The target is a putative TetR family transcriptional regulator from Hoyosellaceae.

Target sequence: MSQKPAKDSASEDRRAVRWEAHKERRRLRILEGAVAAVEELGPDVGVGEIAKRSGVTRAVIYRFFRDRADLDFQIRTHIADEVVAGLMPTFTLDDTAELLIQRAIHTYIEWTKRHPNLHQFVGRRSSRDGSRGPDVATGAKTAMALQVSQMFTMALAIADRETDVAEPLAFALVGLVDSTVNRWRRQKGKGMTAERLETLLAQWIWQLIAINMEGVGVTIAPDVPVAEAISQLSESA

Starting minibinder: RKDLIDLLKKYFKALFQYSYKVYRYLRRPAASDDGSEDVIEELRKLQAEAIEELVEEFKARVREEDKDD

The predicted pose of the binder on its target:
């Protein structure tokens, strides 16, 4: 039994914080082991293999997760977190629109090539006792679309134009990438090369951006840094 | 010109932080889809407020440039 500190309430609070941090580190270790297991063995990997790679028992896993469905949801969330973290930095105002689009598309497609089992696993819908569970992939796509929408909204607002096209355009672009890449992955190497797909998506995305911006009287230079291009729009307003 | 570009980068960085918070909300387990709509609407409000501040700052800086010729 450990010795009781002089301030019981404050000492108990500090111990509770350390205990929660310790539990969180173990939870993350299990999730990292689970990601490794899915990547190596496929999306149908059993809990026993996850336990083995995490260095824990099945019993320990189920102390942190209610059931297999909860575990799967948390694994999908962990994978999606890493995909979003890798993609969010590509949305920078320091690059040209052309480079930004190319970099974002390349980053995503390379991830799907290096991690086909993770891509498949994240796309699976979670089911909890026959009800619709949270759709992690949809949540990630929504977040990315809202990020993209913010860039369009900034440009349109600076140009003193209506901003209502920003959100539907952003969702359309994210949906285009998602649908096209999912279909391409299902072809399992029998479709076009990744490089050709990236070129086509970048061309389609730019054309959709350009035509919709022109529809509200905005011309964006694709070869000028985005921040500079947006700043130039304030001069025409 | 550089000061307008720096202003844009400042606001984008702030909006980026809010977008990441929205993502963290949307990936949480939810009892209903209504929770997702509330978070998205809160982001829209934060975005609108930040954009309005950006536009007002741009207009102010343009007015200062007009005074200086």
């Amino acid at each position: 039994m450990s010795q009781k500190p002089a301030k019981d309430s404050a000492s108990e609070d500090r111990r509770a914080v350390r205990w929660e941090a310790h539990k969180e580190r173990r939870r993350l270790r299990i999730l990292e082991g689970a990601v490794a297991a899915v990547e190596e063995l496929g999306p149908d990997v059993g809990v026993g293999e996850i336990a083995k790679r995490s260095g824990v028992t099945r019993a320990v896993i189920y102390r942190f997760f209610r059931d297999r469905a909860d575990l799967d949801f948390q694994i999908r969330t962990h994978i999606a977190d890493e995909v979003v973290a890798g993609l969010m930095p590509t949305f920078t105002l320091d690059d040209t629109a052309e480079l930004l689009i190319q970099r974002a598309i390349h980053t995503y497609i390379e991830w799907t090539k290096r991690h086909p089992n993770l891509h498949q696993f994240v796309g699976r819908r979670s089911s909890r006792d026959g009800s619709r569970g949270p759709d992690v992939a949809t949540g990630a796509k929504t977040a990315m679309a809202l990020q993209v929408s913010q860039m369009f909204t900034m440009a349109l607002a600076i140009a003193d134009r209506e901003t209502d096209v920003a959100e539907p355009l952003a969702f359309a672009l994210v949906g285009l990438v998602d649908s096209t890449v999912n279909r391409w992955r299902r072809q399992k190497g029998k479709g076009m090369t990744a490089e050709r797909l990236e070129t086509l998506l970048a061309q389609w995305i730019w054309q959709l951006i350009a035509i919709n911006m022109e529809g509200v009287g905005v011309t964006i230079a694709p070869d000028v840094p985005v921040a500079e291009a947006i700043s130039q729009l304030s001069e025409s307003a | 010109r550089k000061d307008l570009i720096d202003l844009l980068k400042k606001y984008f960085k702030a909006l980026f932080q809010y977008s990441y918070k929205v993502y963290r909300y949307l990936r949480r387990p939810a009892a209903s889809d209504d929770g997702s709509e509330d978070v998205i609407e809160e982001l829209r409000k934060l975005q609108a407020e930040a954009i309005e501040e950006l536009v007002e700052e741009f207009k102010a800086r343009v007015r200062e440039e007009d005074k200086d010729d």

The structures and the effects on binding are all computational predictions, and none has been measured experimentally.

The first design carries L8F. Leu8, in the binder's first helix, rests against Ala227, Ile230 and Ser231 of the target. The mutant ranks worse than the starting sequence. It cannot be placed reliably on the target, so its contacts are unknown, though the ring may be too bulky for this spot.

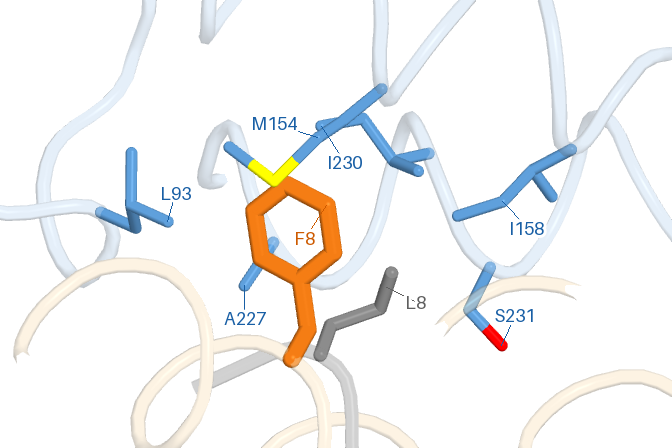
L8F beside target Ala227, Ile230 and Ser231, with the old side chain gray, the new one orange and the target's residues blue. These views use one predicted model apiece and draw its polar contacts as dashes; a bond that most other predictions lack is treated as absent in the text.

R44V replaces an arginine in the second helix that forms a salt bridge with the target's Glu167. Predicted binding is weaker. The valine reaches target Leu146 instead, but that small nonpolar contact probably cannot make up for the lost charge pair.

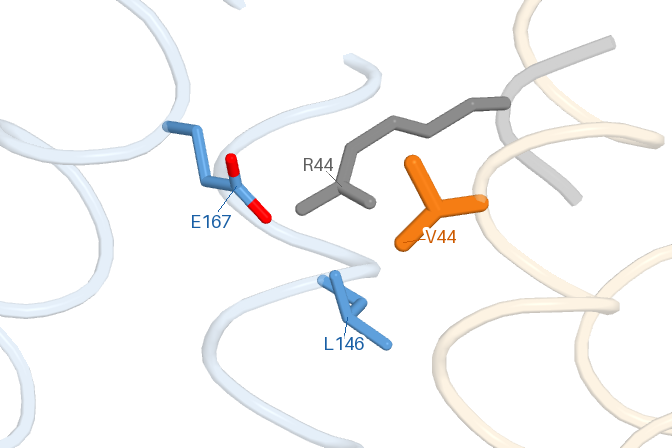
R44V with target Leu146 and Glu167.

Y23A changes a first-helix tyrosine that hydrogen-bonds to both the side chain and backbone of target Asp81 and lies against Val84, Ala140 and Ala143. This design is inferior by the score, and its position on the target is uncertain. A methyl group presumably replaces neither the ring's surface nor the hydroxyl's bonds.

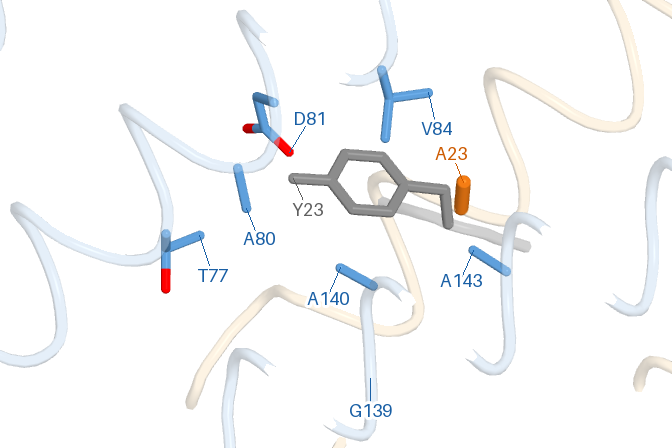
Y23A among target Asp81, Val84, Ala140 and Ala143.

L54V shortens a second-helix leucine that touches the target's Met154. Predicted affinity is essentially unchanged. Valine only grazes the methionine, which suggests that this contact contributes little. The parent sequence keeps its leucine.

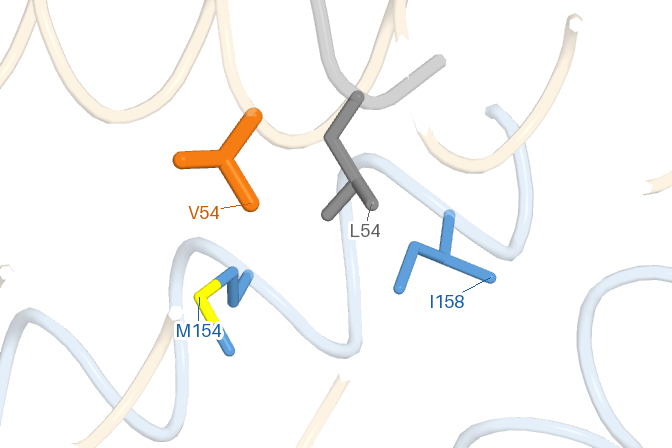
L54V near target Met154 and Ile158.

Y23F removes just the hydroxyl with which Tyr23 bonds to target Asp81. The modelled interaction gets weaker. The ring still sits among the target's Ala80, Asp81, Val84 and Ala143, but the hydrogen bonds are gone, so the polar tip appears to matter in its own right.

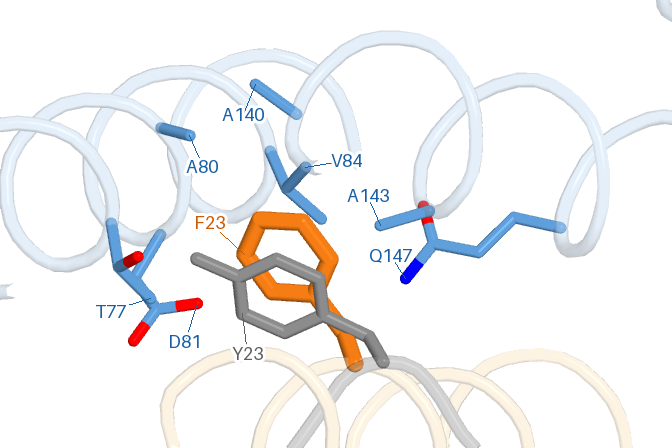
Y23F with target Ala80, Asp81, Val84 and Ala143.

D66R reverses a charge near the end of the second helix, where the aspartate has no consistent contact with the target. The design ranks better and becomes the parent sequence. Arg66 hydrogen-bonds to the backbone of target Glu235, and binder Phe12 picks up Ala155 and Ile230. A long, positive side chain plausibly suits this acidic neighbourhood better than a short, negative one.

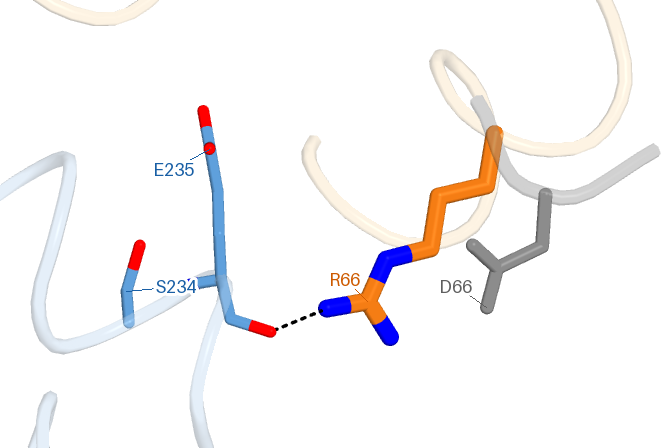
D66R near target Ser234 and Glu235, with the old binder laid onto the new pose.

Next comes Y23L/K59M. In the current parent sequence, Tyr23 touches target Ala143 and hydrogen-bonds to the Gly139 backbone, while Lys59 in the second helix bonds to the Ala157 backbone and pairs with Asp160. Predicted affinity is lower. Leu23 contacts the target's Ala143 and Gln147, and Met59 merely brushes Ile158 and Ser234. Both mutations remove polar interactions, so either could be responsible.

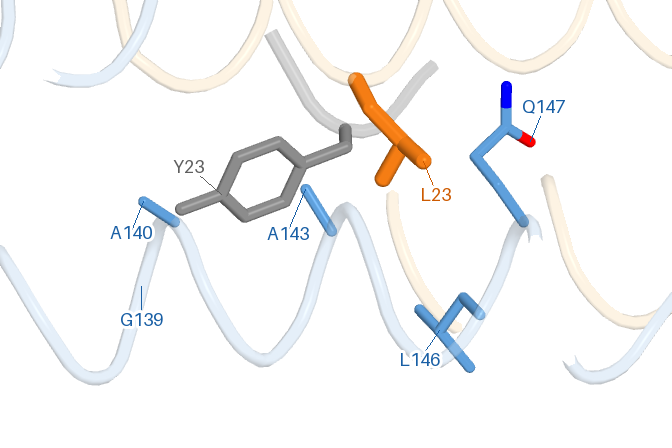
Y23L with target Gly139, Ala143 and Gln147.

Y11V/S19T alters two first-helix residues: Tyr11 makes marginal contact with target Met154, and Ser19 hydrogen-bonds to Gln150. The pair ranks worse. Val11 stays marginal, while Thr19 keeps the bond and adds contact with target Gln147, so the local contacts do not explain the result. Both new residues are beta-branched, which may be unfavourable in a helix.

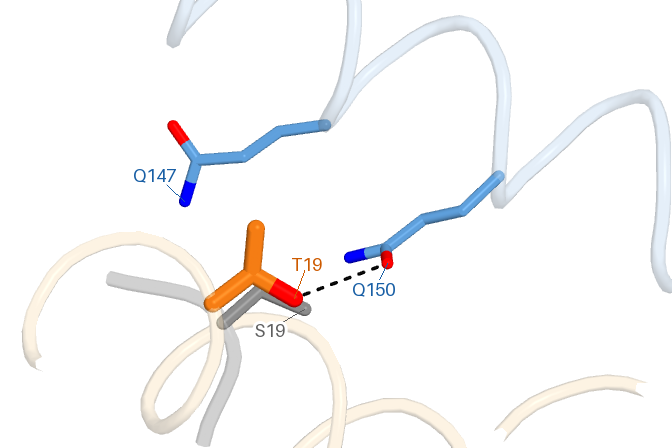
S19T beside target Gln147 and Gln150.

Y23F/Q47E again changes the tyrosine bonded to the target's Gly139, together with second-helix Gln47, which hydrogen-bonds to Gln150 and the Leu146 backbone. Predicted binding is much weaker. Phe23 retains only target Ala143, and Glu47 keeps Gln150 but loses Leu146. Glutamate lacks the amide that can donate a bond to a backbone carbonyl, which may add to the cost of the missing hydroxyl, although this design cannot separate the two.

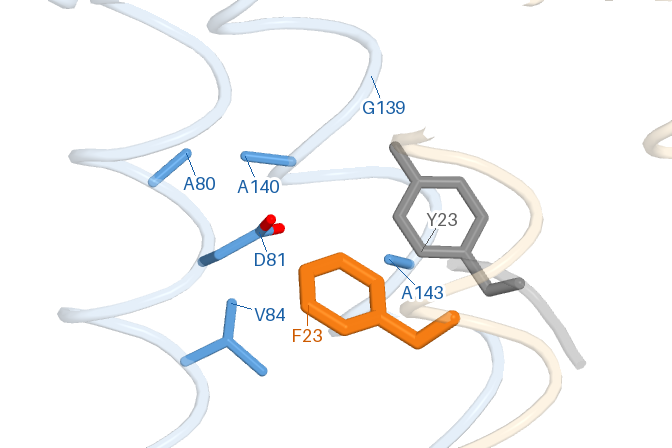
Y23F with target Asp81, Gly139 and Ala143.

Q17F puts an aromatic ring in place of a first-helix glutamine that leans on the target's Met88. The design is far inferior by the score. Phe17 finds no lasting partner, and binder Tyr23 loses its bond to target Gly139. The ring may disturb how the helix sits while burying nothing useful.

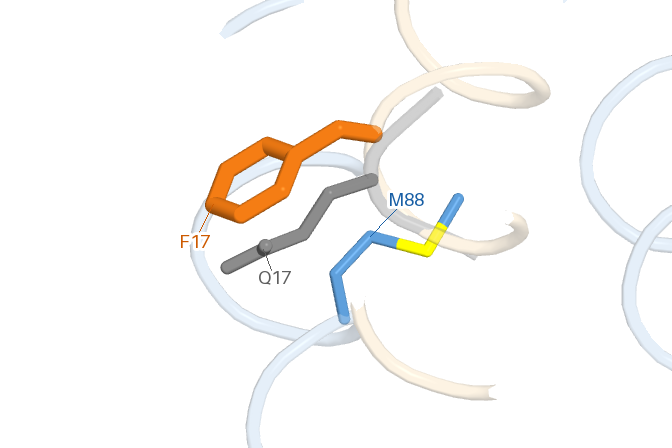
Q17F next to target Met88.

F12L changes a first-helix ring nestled among the target's Leu93, Met151, Met154, Ala155 and Ile230. The modelled interaction gets much weaker. Leucine reaches only Leu93 of that group. It is hydrophobic too, but apparently too small to fill this pocket.

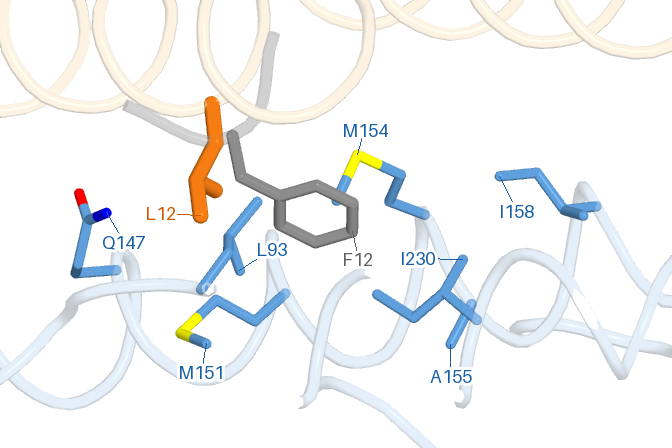
F12L among target Leu93, Met151, Met154, Ala155 and Ile230.

L15V acts one helical turn further along, where the leucine lies against target Gln150 and Met154. It ranks far worse. Valine keeps Gln150 but falls short of Met154, and binder Phe12 loses Ala155 and Ile230. Leucine's extra length probably helps hold this hydrophobic cluster together.

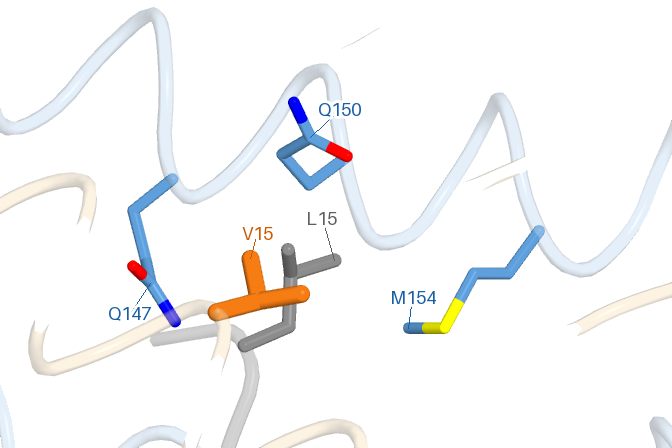
L15V with target Gln150 and Met154.

F16Q/A31I combines a mutation of first-helix Phe16, which contacts target Met88, Phe91 and Gln147, with one at Ala31, a loop residue without a regular partner. Predicted affinity is higher, and both mutations join D66R in the parent sequence. Gln16 still touches the target's Gln147 and now hydrogen-bonds to the backbones of Met88 and Phe91, while Ile31 stays off the interface. Satisfying those backbone groups is an attractive explanation, but neither mutation is tested alone.

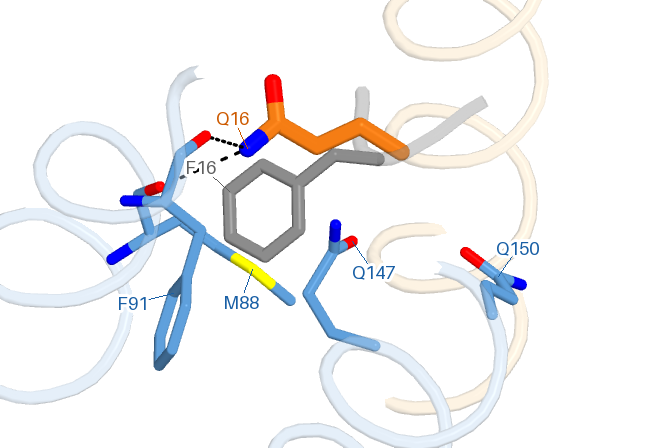
F16Q with target Met88, Phe91 and Gln147.

In Y20L/F58R, first-helix Tyr20 starts out against target Val84 and Met88, and second-helix Phe58 against Ile158, Ser231 and Ser234. Predicted binding is weaker than for the parent sequence. Leu20 keeps only Met88. Arg58 gives up Ser231 but gains a salt bridge to target Asp160 and a bond to the Ile158 backbone. These gains seem not to offset replacing two aromatic rings, though each mutation's share is unknown.

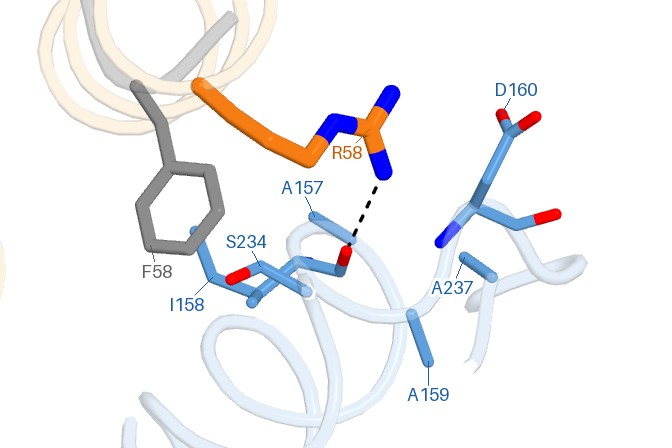
F58R near target Ile158, Asp160 and Ser234, with the old binder laid onto the new pose.

I5V trims an isoleucine early in the first helix that touches the target's Ala227 and Glu228. The design is superior by the score and is carried forward. Val5 contacts only Ala227, and binder Leu26 gains Ala143, but Ser19 and Gln47 lose their hydrogen bonds to target Gln150. The contacts give no clear reason for the gain; perhaps the smaller residue lets the helix settle more comfortably.

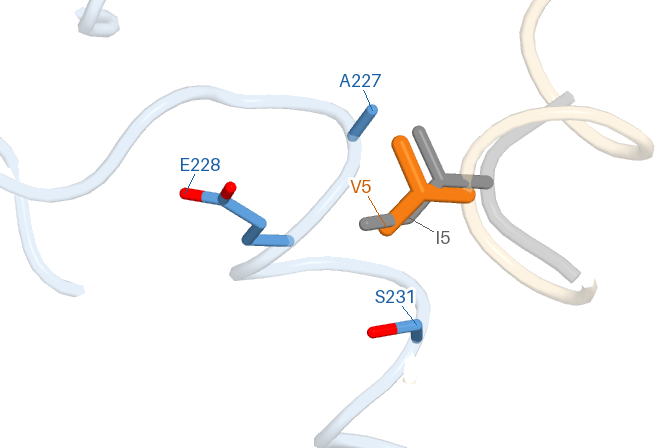
I5V beside target Ala227 and Glu228.

I51L swaps isomers at a second-helix position touching target Thr153 and Met154. Predicted affinity is much lower. Leucine touches the same residues, but binder Leu15 loses Met154 and Leu26 loses Ala143. The different branching may upset the fit of neighbouring side chains.

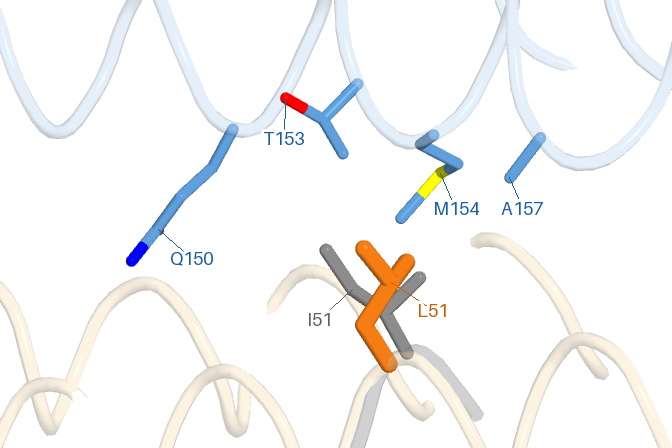
I51L with target Thr153 and Met154.

D34G changes a loop aspartate that has no persistent contact with the target. The modelled interaction gets weaker. Glycine makes no such contact either, so any effect is probably indirect, perhaps through a more flexible loop between the helices.

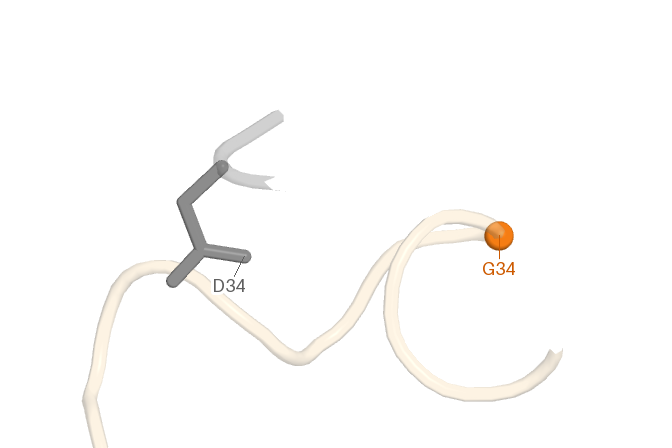
D34G, with the old binder laid onto the new pose and no target residue close enough to draw.

S32A mutates another residue in that loop with no stable target partner. It ranks about level with the parent sequence and is not kept. Alanine also stays clear of the target, consistent with the serine hydroxyl mattering little.

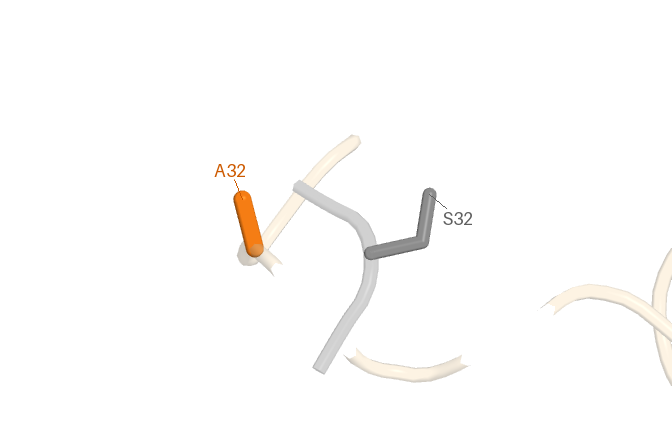
S32A, with no target residue near enough to be shown.

The best design overall is I5V/F16Q/A31I/D66R. It ranks far better than the starting sequence, and its interface is predicted with confidence, although Arg66's hydrogen bond does not appear in the final model.

Final sequence: RKDLVDLLKKYFKALQQYSYKVYRYLRRPAISDDGSEDVIEELRKLQAEAIEELVEEFKARVREERKDD

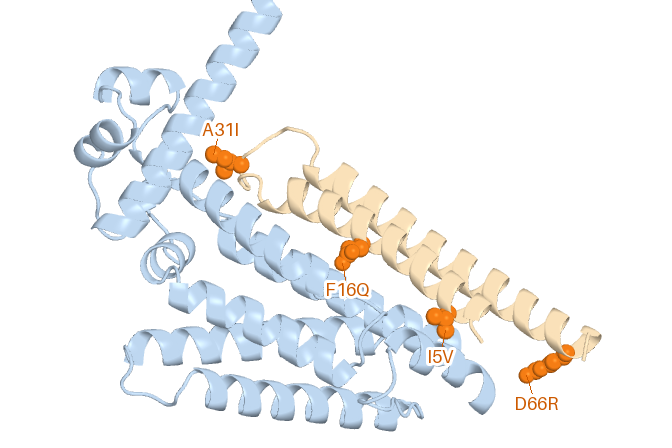
The whole final complex, with the target pale blue, the binder pale orange and the side chains that differ from the start as orange spheres.

For this target, the predictions favor a closely fitted hydrophobic core around its Leu93, Met151 and Met154. On the binder, that means a ring at position 12, leucine at 15 and isoleucine at 51. Facing the target's Ala227, modest aliphatic residues do best: valine at binder position 5 and leucine at 8.

Around that core, the models prefer specific polar partners. Binder position 23 wants tyrosine, whose ring and hydroxyl both engage the region around target Asp81 and Gly139, and position 44 favors arginine opposite Glu167. Arginine is also preferred to aspartate at 66. Gln16, which reaches the target backbone at Met88 and Phe91, is supported only as part of a double mutation, as is keeping Tyr20, Gln47, Phe58 and Lys59.

The predictions argue against shrinking binder residues 12 or 15, putting phenylalanine at 8 or 17, removing the Tyr23 hydroxyl or placing glycine at 34. Even an isomer swap at 51 is costly in the models, whereas positions 32 and 54 tolerate the small changes tried.